Engineer: What surface does the binder cover?

Analyst: A patch of strands and loops on a Kleczkowskavirus tail fiber protein, with exposed leucine and tryptophan side chains among polar neighbors. All structures and outcomes here are computed predictions, not measurements.

Engineer: The target, possibly a single domain, is: MDIQGALFTNQNATGNGNAVSLLSGGQYIFDVAGTFGGTTVKLQRLASDKATWIDVGSDASFTAAGHVLVTLSAGQYRAVSTGGAPAGIYSSLRSAF

The starting minibinder, 90 residues long, is: SNNRTEILSDDTFNYFRALRKLIKKVGDKEVLRRFEEIIMNSTGMTEEQMIKEVEKLLESSPSLAKYIKLLKGGSKAENTRKLEKIIAEL

Modelled complex:
Amino acid sequence: MDIQGALFTNQNATGNGNAVSLLSGGQYIFDVAGTFGGTTVKLQRLASDKATWIDVGSDASFTAAGHVLVTLSAGQYRAVSTGGAPAGIYSSLRSAF
Amino acid sequence: SNNRTEILSDDTFNYFRALRKLIKKVGDKEVLRRFEEIIMNSTGMTEEQMIKEVEKLLESSPSLAKYIKLLKGGSKAENTRKLEKIIAEL
Repeated sequence: MDIQGALFTNQNATGNGNAVSLLSGGQYIFDVAGTFGGTTVKLQRLASDKATWIDVGSDASFTAAGHVLVTLSAGQYRAVSTGGAPAGIYSSLRSAF
Repeated sequence: SNNRTEILSDDTFNYFRALRKLIKKVGDKEVLRRFEEIIMNSTGMTEEQMIKEVEKLLESSPSLAKYIKLLKGGSKAENTRKLEKIIAEL
């Protein structure tokens, strides 16, 4: 059974999504779907200062619907939508295997 | 809806990581799956609600219950330290 954490559920504006906690490192799928309207959706990790969110990397960034395999450490993660006029954005992290 | 899971405090995040290590060391794959499901599918839950669900699961699990009983009344930091000692002895 696939276990997944929702990053965005029907996001209709730019902004920050739900935090998802990964208690172990491993391979995950980051996916994004919806109407982008010129937005960029990126995966971010909470830094050790518990305030700064750091982009995971250029592969974990979408301007259109897609999915990508990411190798992530344990930590807290979110998606962020910046720019444009997004509508109906859904995004998740799930175990790749 | 705009229900969001808040960022876990350090003490709670570390406590959950220690619990995960214990469950893996015990080797109960079904409890591990249910534990990780609570953590990953926590949209709309407060940190306190997540802790309650996790502890309810582990207290009801025959393979884990005896360890969780040792943690009653402790802070998360104290309980994390107890868990690390238990894990080291298994």

How do they meet?

Analyst: The binder's first two helices surround the target's Leu23, while its N-terminal loop runs past the target's Asn18, Trp53 and Gln76. Each variant is compared with the reference, the best design so far. Mutated residues are always the binder's, and the partners they touch are the target's.

Engineer: The first variant changes arginine 20 to lysine and isoleucine 39 to arginine. Both touch Leu23, from helices 1 and 2 respectively, and Arg20 also hydrogen-bonds to Ser24. Is predicted binding stronger or weaker?

Analyst: Much weaker. Lys20 keeps the hydrogen bond and Arg39 finds the backbone of Ser21, but the binder shifts position. A charge beside the hydrophobic Leu23 may be costly, though this variant cannot separate the mutations.

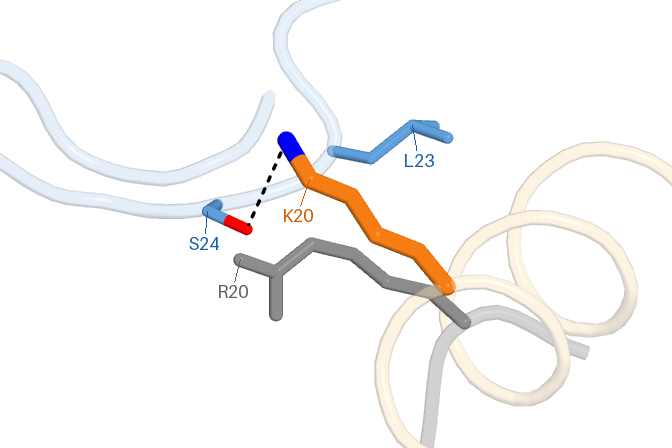
Arginine 20 to lysine near Leu23 and Ser24, with the old side chain gray, the new one orange and target residues blue. These views use one predicted model apiece and draw its polar contacts as dashes; a bond that most other predictions lack is treated as absent in the text.

Engineer: Leucine 64 to methionine alters a loop residue with no steady target contact. Is this predicted to be the better binder?

Analyst: No, it comes out comparable. Met64 also stays off the interface, so the reference stands.

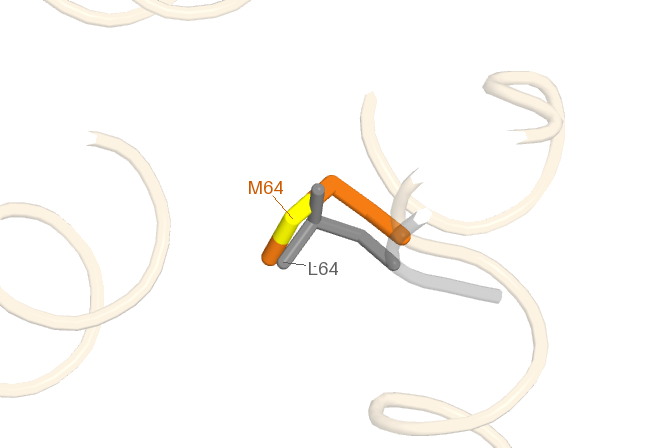
Leucine 64 to methionine, with no target residue close enough to draw.

Engineer: Take isoleucine 7 to tryptophan with glutamate 36 to phenylalanine. Ile7, in the N-terminal loop, rests on Trp53, and Glu36, in helix 2, grazes Ile3. Does the pair reduce predicted binding?

Analyst: Yes, sharply, and no reliable binding arrangement emerges. Either bulky ring might crowd the interface.

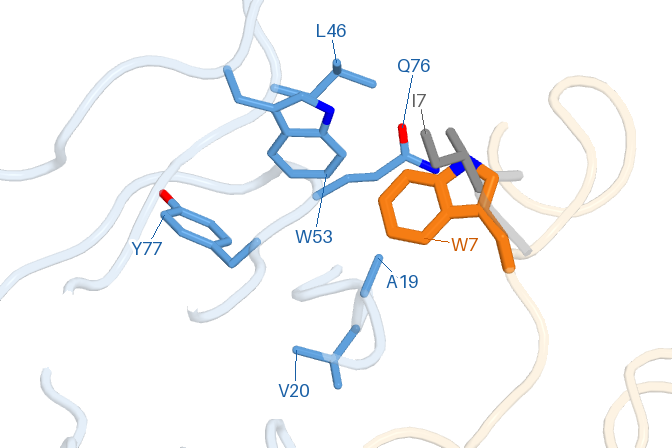
Isoleucine 7 to tryptophan, with the target's Ala19, Leu46, Trp53 and Gln76.

Engineer: Isoleucine 7 to proline changes that same Trp53 contact. Is the predicted effect on affinity enhancing, neutral or detrimental?

Analyst: Strongly enhancing, and this becomes the reference. Pro7 touches both Trp53 and Ala19. Nearby, the binder's Arg4 settles against Gly17, and its Thr5 meets Asn18, adding a backbone hydrogen bond. Proline restricts the backbone, so it probably holds the loop in a fitting shape while its compact ring suits the tryptophan.

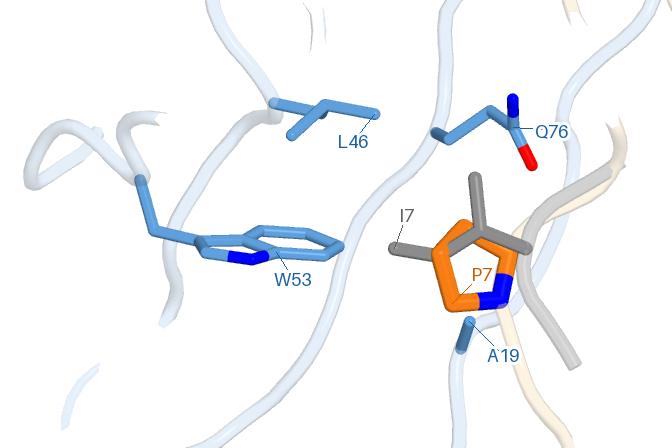
Isoleucine 7 to proline beside the target's Ala19 and Trp53.

Engineer: Phe13, in helix 1, lies against Ser21, Leu23, Gly75 and Gln76. Would you estimate that phenylalanine 13 to isoleucine improves, impairs or maintains binding?

Analyst: It likely impairs it severely. Ile13 only brushes Ser21, Leu23 and Gln76. Glycine's lack of a side chain leaves room for a flat ring, which a shorter, branched residue probably cannot fill.

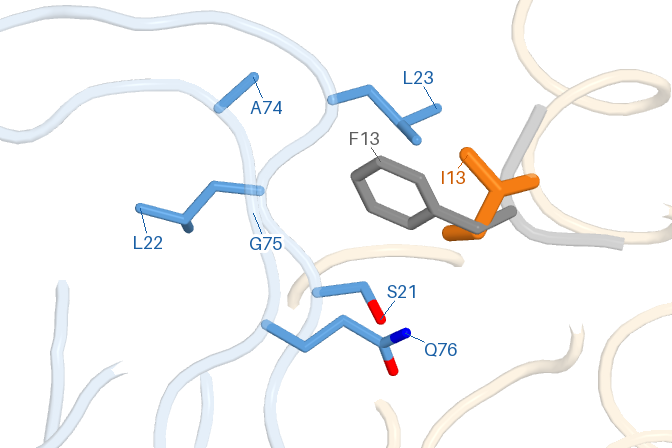
Phenylalanine 13 to isoleucine, facing the target's Ser21, Leu23, Gly75 and Gln76.

Engineer: Leu8, in the N-terminal loop, hydrogen-bonds to Gln76 through its backbone. With leucine 8 to methionine, is predicted binding stronger or weaker?

Analyst: Weaker. That bond survives, but the binder's Thr5 loses Asn18, and its Arg4 trades Gly17 for a backbone bond with Ala19. Leucine may help position the loop.

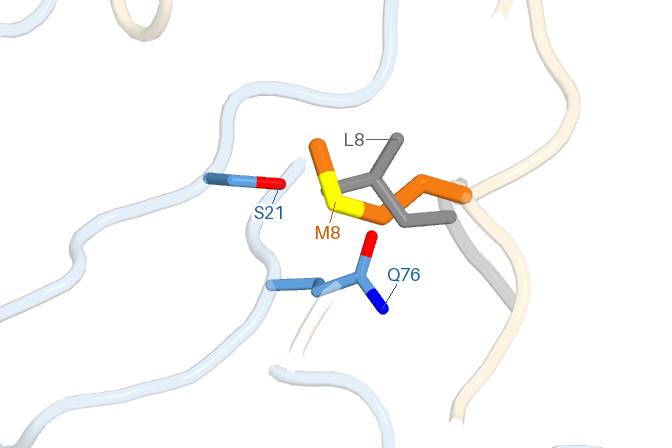
Leucine 8 to methionine near the target's Ser21 and Gln76.

Engineer: Phenylalanine 13 to valine replaces the ring lying over Leu23 and Gly75. Is this predicted to bind better?

Analyst: No, far worse, with no dependable docked structure. Valine is hydrophobic but presumably too small to span that surface.

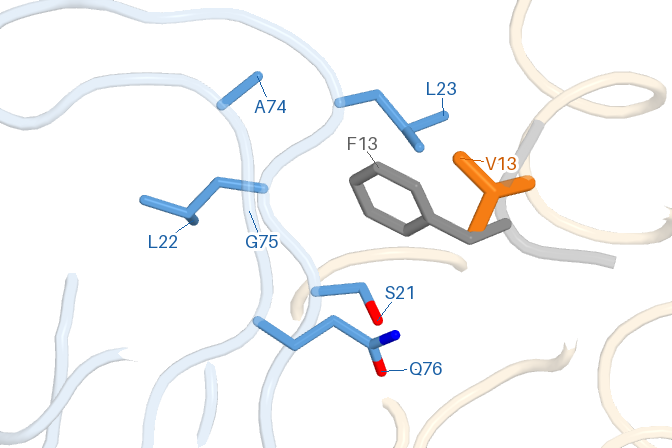
Phenylalanine 13 to valine, with the target's Ser21, Leu23, Gly75 and Gln76.

Engineer: Pro7 sits against Ala19 and Trp53. Does proline 7 to arginine reduce predicted binding?

Analyst: Yes, it does. Arg7 keeps Trp53, reaches Leu46 and hydrogen-bonds to the backbone of Lys50, but gives up Ala19. The new contacts apparently cannot replace proline's fit and rigidity.

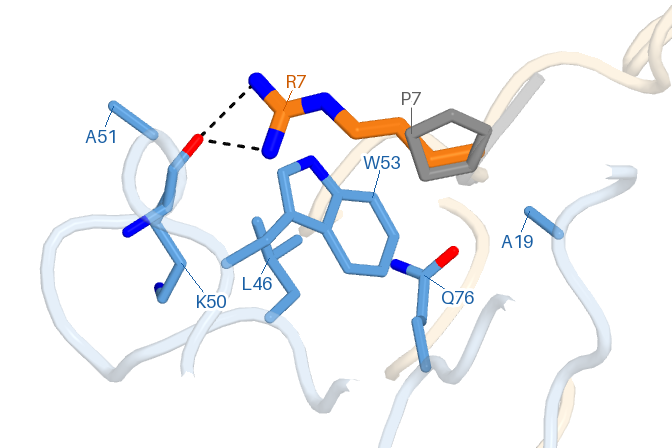
Proline 7 to arginine among the target's Ala19, Leu46, Lys50 and Trp53.

Engineer: How would you classify the predicted effect of proline 7 to methionine, at the same Ala19 and Trp53 contact?

Analyst: Strongly detrimental. Met7 touches Leu46 but leaves both original partners. Hydrophobicity alone seems insufficient, and losing Trp53 may explain why it fares worse than arginine.

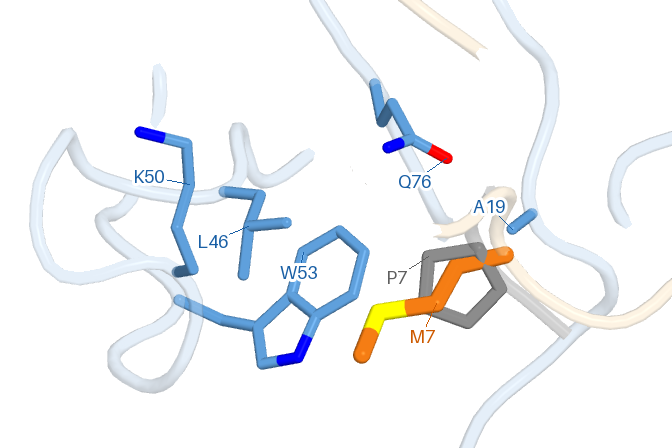
Proline 7 to methionine near the target's Ala19, Leu46 and Trp53.

Engineer: What is your estimate for phenylalanine 13 to lysine, where the ring covers Leu23 and Gly75?

Analyst: It likely impairs binding greatly, and the binder's placement becomes uncertain. Lysine removes the broad ring and would bring a charge to a patch with no acidic partner.

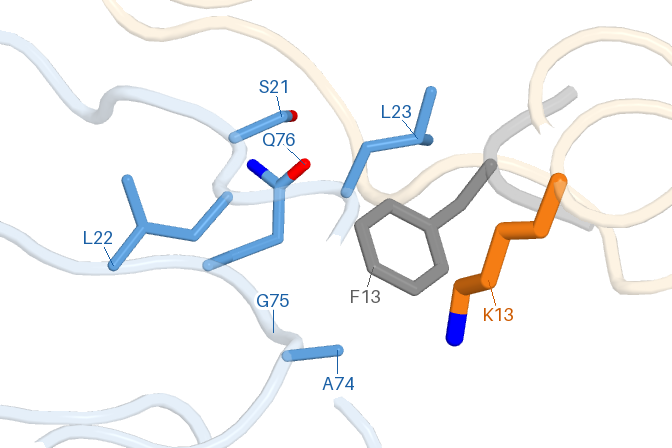
Phenylalanine 13 to lysine, with the target's Ser21, Leu23, Gly75 and Gln76.

Engineer: Phe16, also in helix 1, leans on Leu23. Does phenylalanine 16 to isoleucine make predicted binding stronger or weaker?

Analyst: Much weaker, although Ile16 still touches Leu23. The binder's Arg4 and Thr5 lose their contacts with Gly17 and Asn18, while its Asn3 and Thr43 meet Asn18 and Arg4 bonds to Ala19. The ring may help set how the whole binder sits.

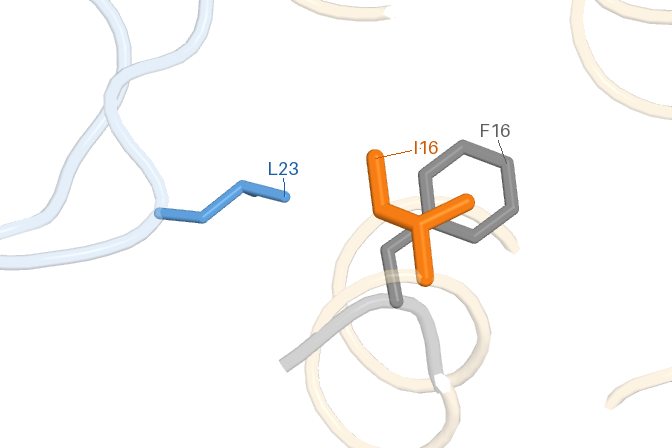
Phenylalanine 16 to isoleucine against the target's Leu23.

Engineer: Consider arginine 20 to lysine alone, at the contact with Leu23 and Ser24. Is it predicted to be better?

Analyst: No, comparable, so the reference stays. Lys20 keeps Leu23 and the Ser24 hydrogen bond. This points to Arg39 as the first variant's likely problem, although the reference has since changed.

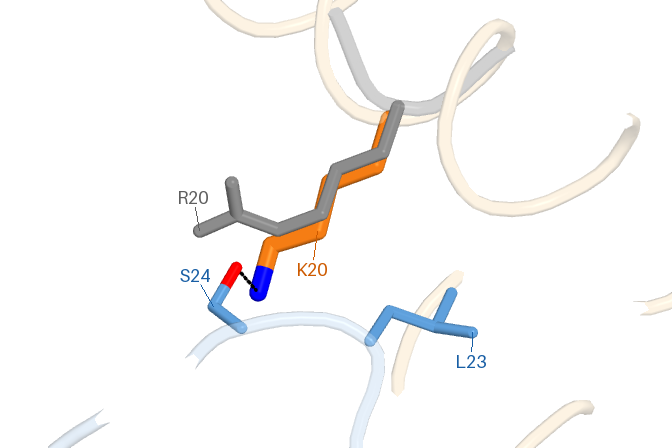
Arginine 20 to lysine beside the target's Leu23 and Ser24.

Engineer: Now leucine 8 to phenylalanine with phenylalanine 35 to methionine. Leu8 makes the backbone bond to Gln76, and Phe35, in helix 2, contacts Leu23. Do they reduce predicted binding?

Analyst: Yes. Phe8 keeps its bond and adds Ser21, and the binder's Pro7 reaches Gln76. However, Met35 scarcely reaches Leu23, and the binder's Arg20 loses its Ser24 bond. Looser packing around Leu23 is plausible, but either mutation could be responsible.

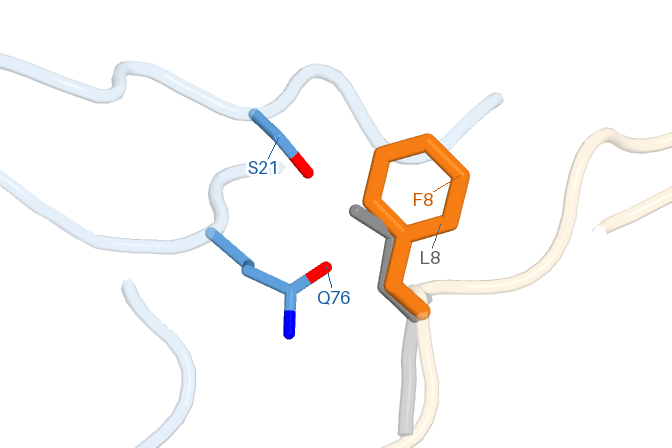
Leucine 8 to phenylalanine near the target's Ser21 and Gln76.

Engineer: Another variant pairs threonine 5 to asparagine with leucine 57 to alanine. Thr5 nestles against Asn18 and makes backbone bonds to it and Ala19. Leu57, in helix 3, has no lasting target contact. How do you classify the predicted effect?

Analyst: Detrimental. Asn5 retains the backbone bonds but loses the close fit against Asn18. Ala57, still off the interface, might weaken the binder's own core, so the cause is unresolved.

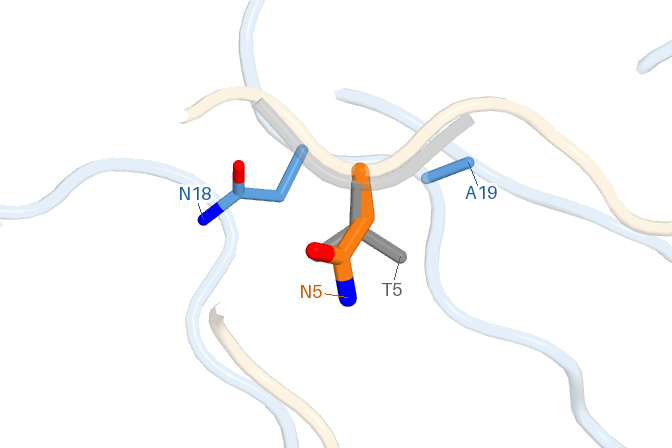
Threonine 5 to asparagine alongside the target's Asn18 and Ala19.

Engineer: What do you estimate for glutamate 6 to aspartate with phenylalanine 13 to arginine? The loop's Glu6 skims Ala19, and Phe13 covers Leu23 and Gly75.

Analyst: They likely impair binding badly, leaving no trustworthy model of the complex. Losing Phe13 could suffice, given its earlier substitutions, so this says little about Asp6.

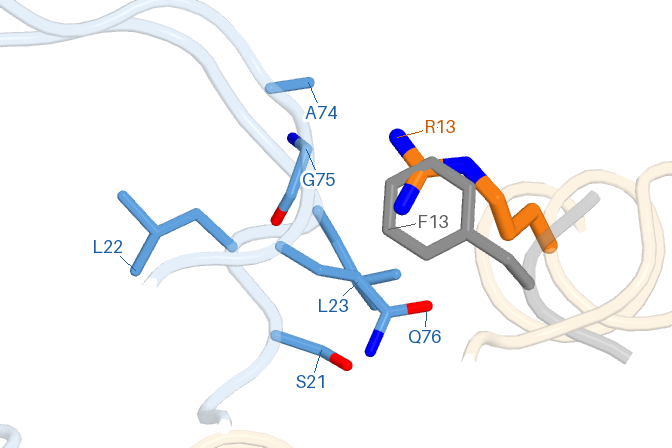
Phenylalanine 13 to arginine, with the target's Ser21, Leu23, Gly75 and Gln76.

Engineer: Next come arginine 4 to lysine and threonine 43 to glutamate. Arg4 touches Gly17 and Asn18, while Thr43, in the loop after helix 2, lightly touches Ala6 and Asn18. Is predicted binding stronger or weaker?

Analyst: Stronger, and both mutations enter the reference. Lys4 keeps Gly17. Glu43 rests on Ala6 and hydrogen-bonds to Thr9 and Asn18, and the binder's Thr5 gains a further bond to Asn18. Glutamate's reach plausibly suits these polar partners, but neither mutation is tested alone.

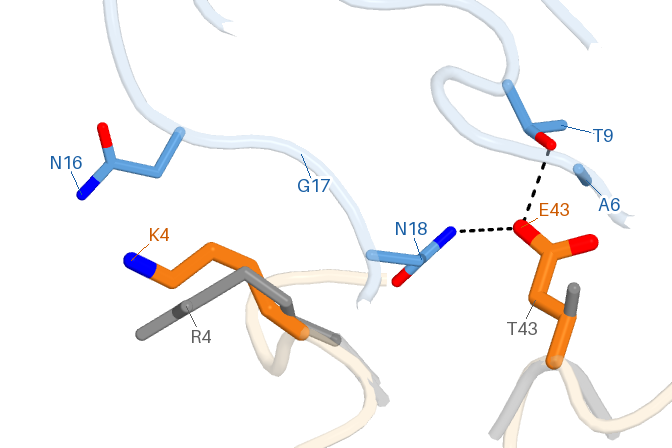
Arginine 4 to lysine and threonine 43 to glutamate, near the target's Ala6, Thr9, Gly17 and Asn18.

Engineer: Lys4 now lies against Gly17. Is lysine 4 to valine predicted to give the better binder?

Analyst: No, about equal, so Lys4 stays. Val4 only skims Asn16, Gly17 and Asn18. The binder's Ile39 gains Ser21, while its Glu43 loses the Asn18 bond. A positive charge at position 4 seems dispensable.

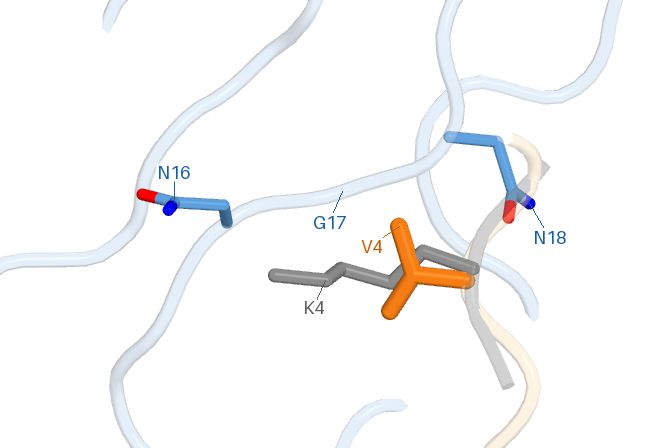
Lysine 4 to valine by the target's Asn16, Gly17 and Asn18.

Engineer: Take phenylalanine 13 to proline with isoleucine 39 to histidine. Both original residues contact Leu23, and Phe13 also covers Ser21, Gly75 and Gln76. Do they reduce predicted binding?

Analyst: Yes, heavily, and no convincing bound position remains. Proline removes the aromatic ring and may distort helix 1, while histidine adds polarity beside Leu23. Their shares cannot be separated.

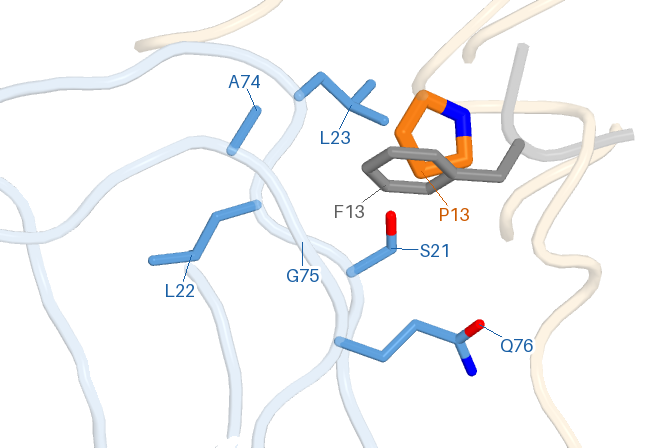
Phenylalanine 13 to proline, with the target's Ser21, Leu23, Gly75 and Gln76.

Engineer: Which design is best overall?

Analyst: The one carrying arginine 4 to lysine, isoleucine 7 to proline and threonine 43 to glutamate. It is predicted to bind far better than the start, with a confidently modelled interface.

Its sequence is: SNNKTEPLSDDTFNYFRALRKLIKKVGDKEVLRRFEEIIMNSEGMTEEQMIKEVEKLLESSPSLAKYIKLLKGGSKAENTRKLEKIIAEL

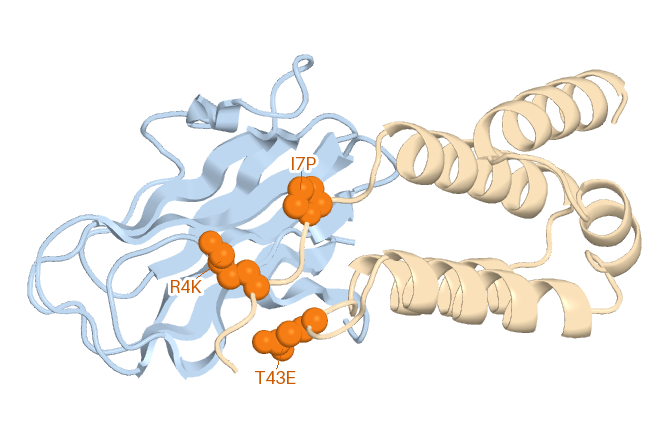
The final complex, with the target pale blue, the binder pale orange and side chains that differ from the start as orange spheres.

Engineer: So what does this target want from a binder?

Analyst: The predictions favor enclosing the target's Leu23 with phenylalanines at binder positions 13 and 16, supported by Phe35 and Ile39, whose replacements appear only in pairs. Arginine or lysine at 20 supplies the bond to the target's Ser24.

In the N-terminal loop, they favor proline at 7 against the target's Ala19 and Trp53, leucine at 8, and probably threonine at 5 along the target's Asn18. Glutamate at 43 appears to suit the target's Thr9 and Asn18, while position 4 is tolerant. The binder's Asp10 salt bridge to Lys50, Arg17 bond to the Leu23 backbone and Met40 contacts with Ile3, Gln4 and Leu22 persist but are untested.

The predictions argue against smaller or charged replacements for Phe13, isoleucine at 16, long flexible residues at 7 and, less certainly, a charge at 39.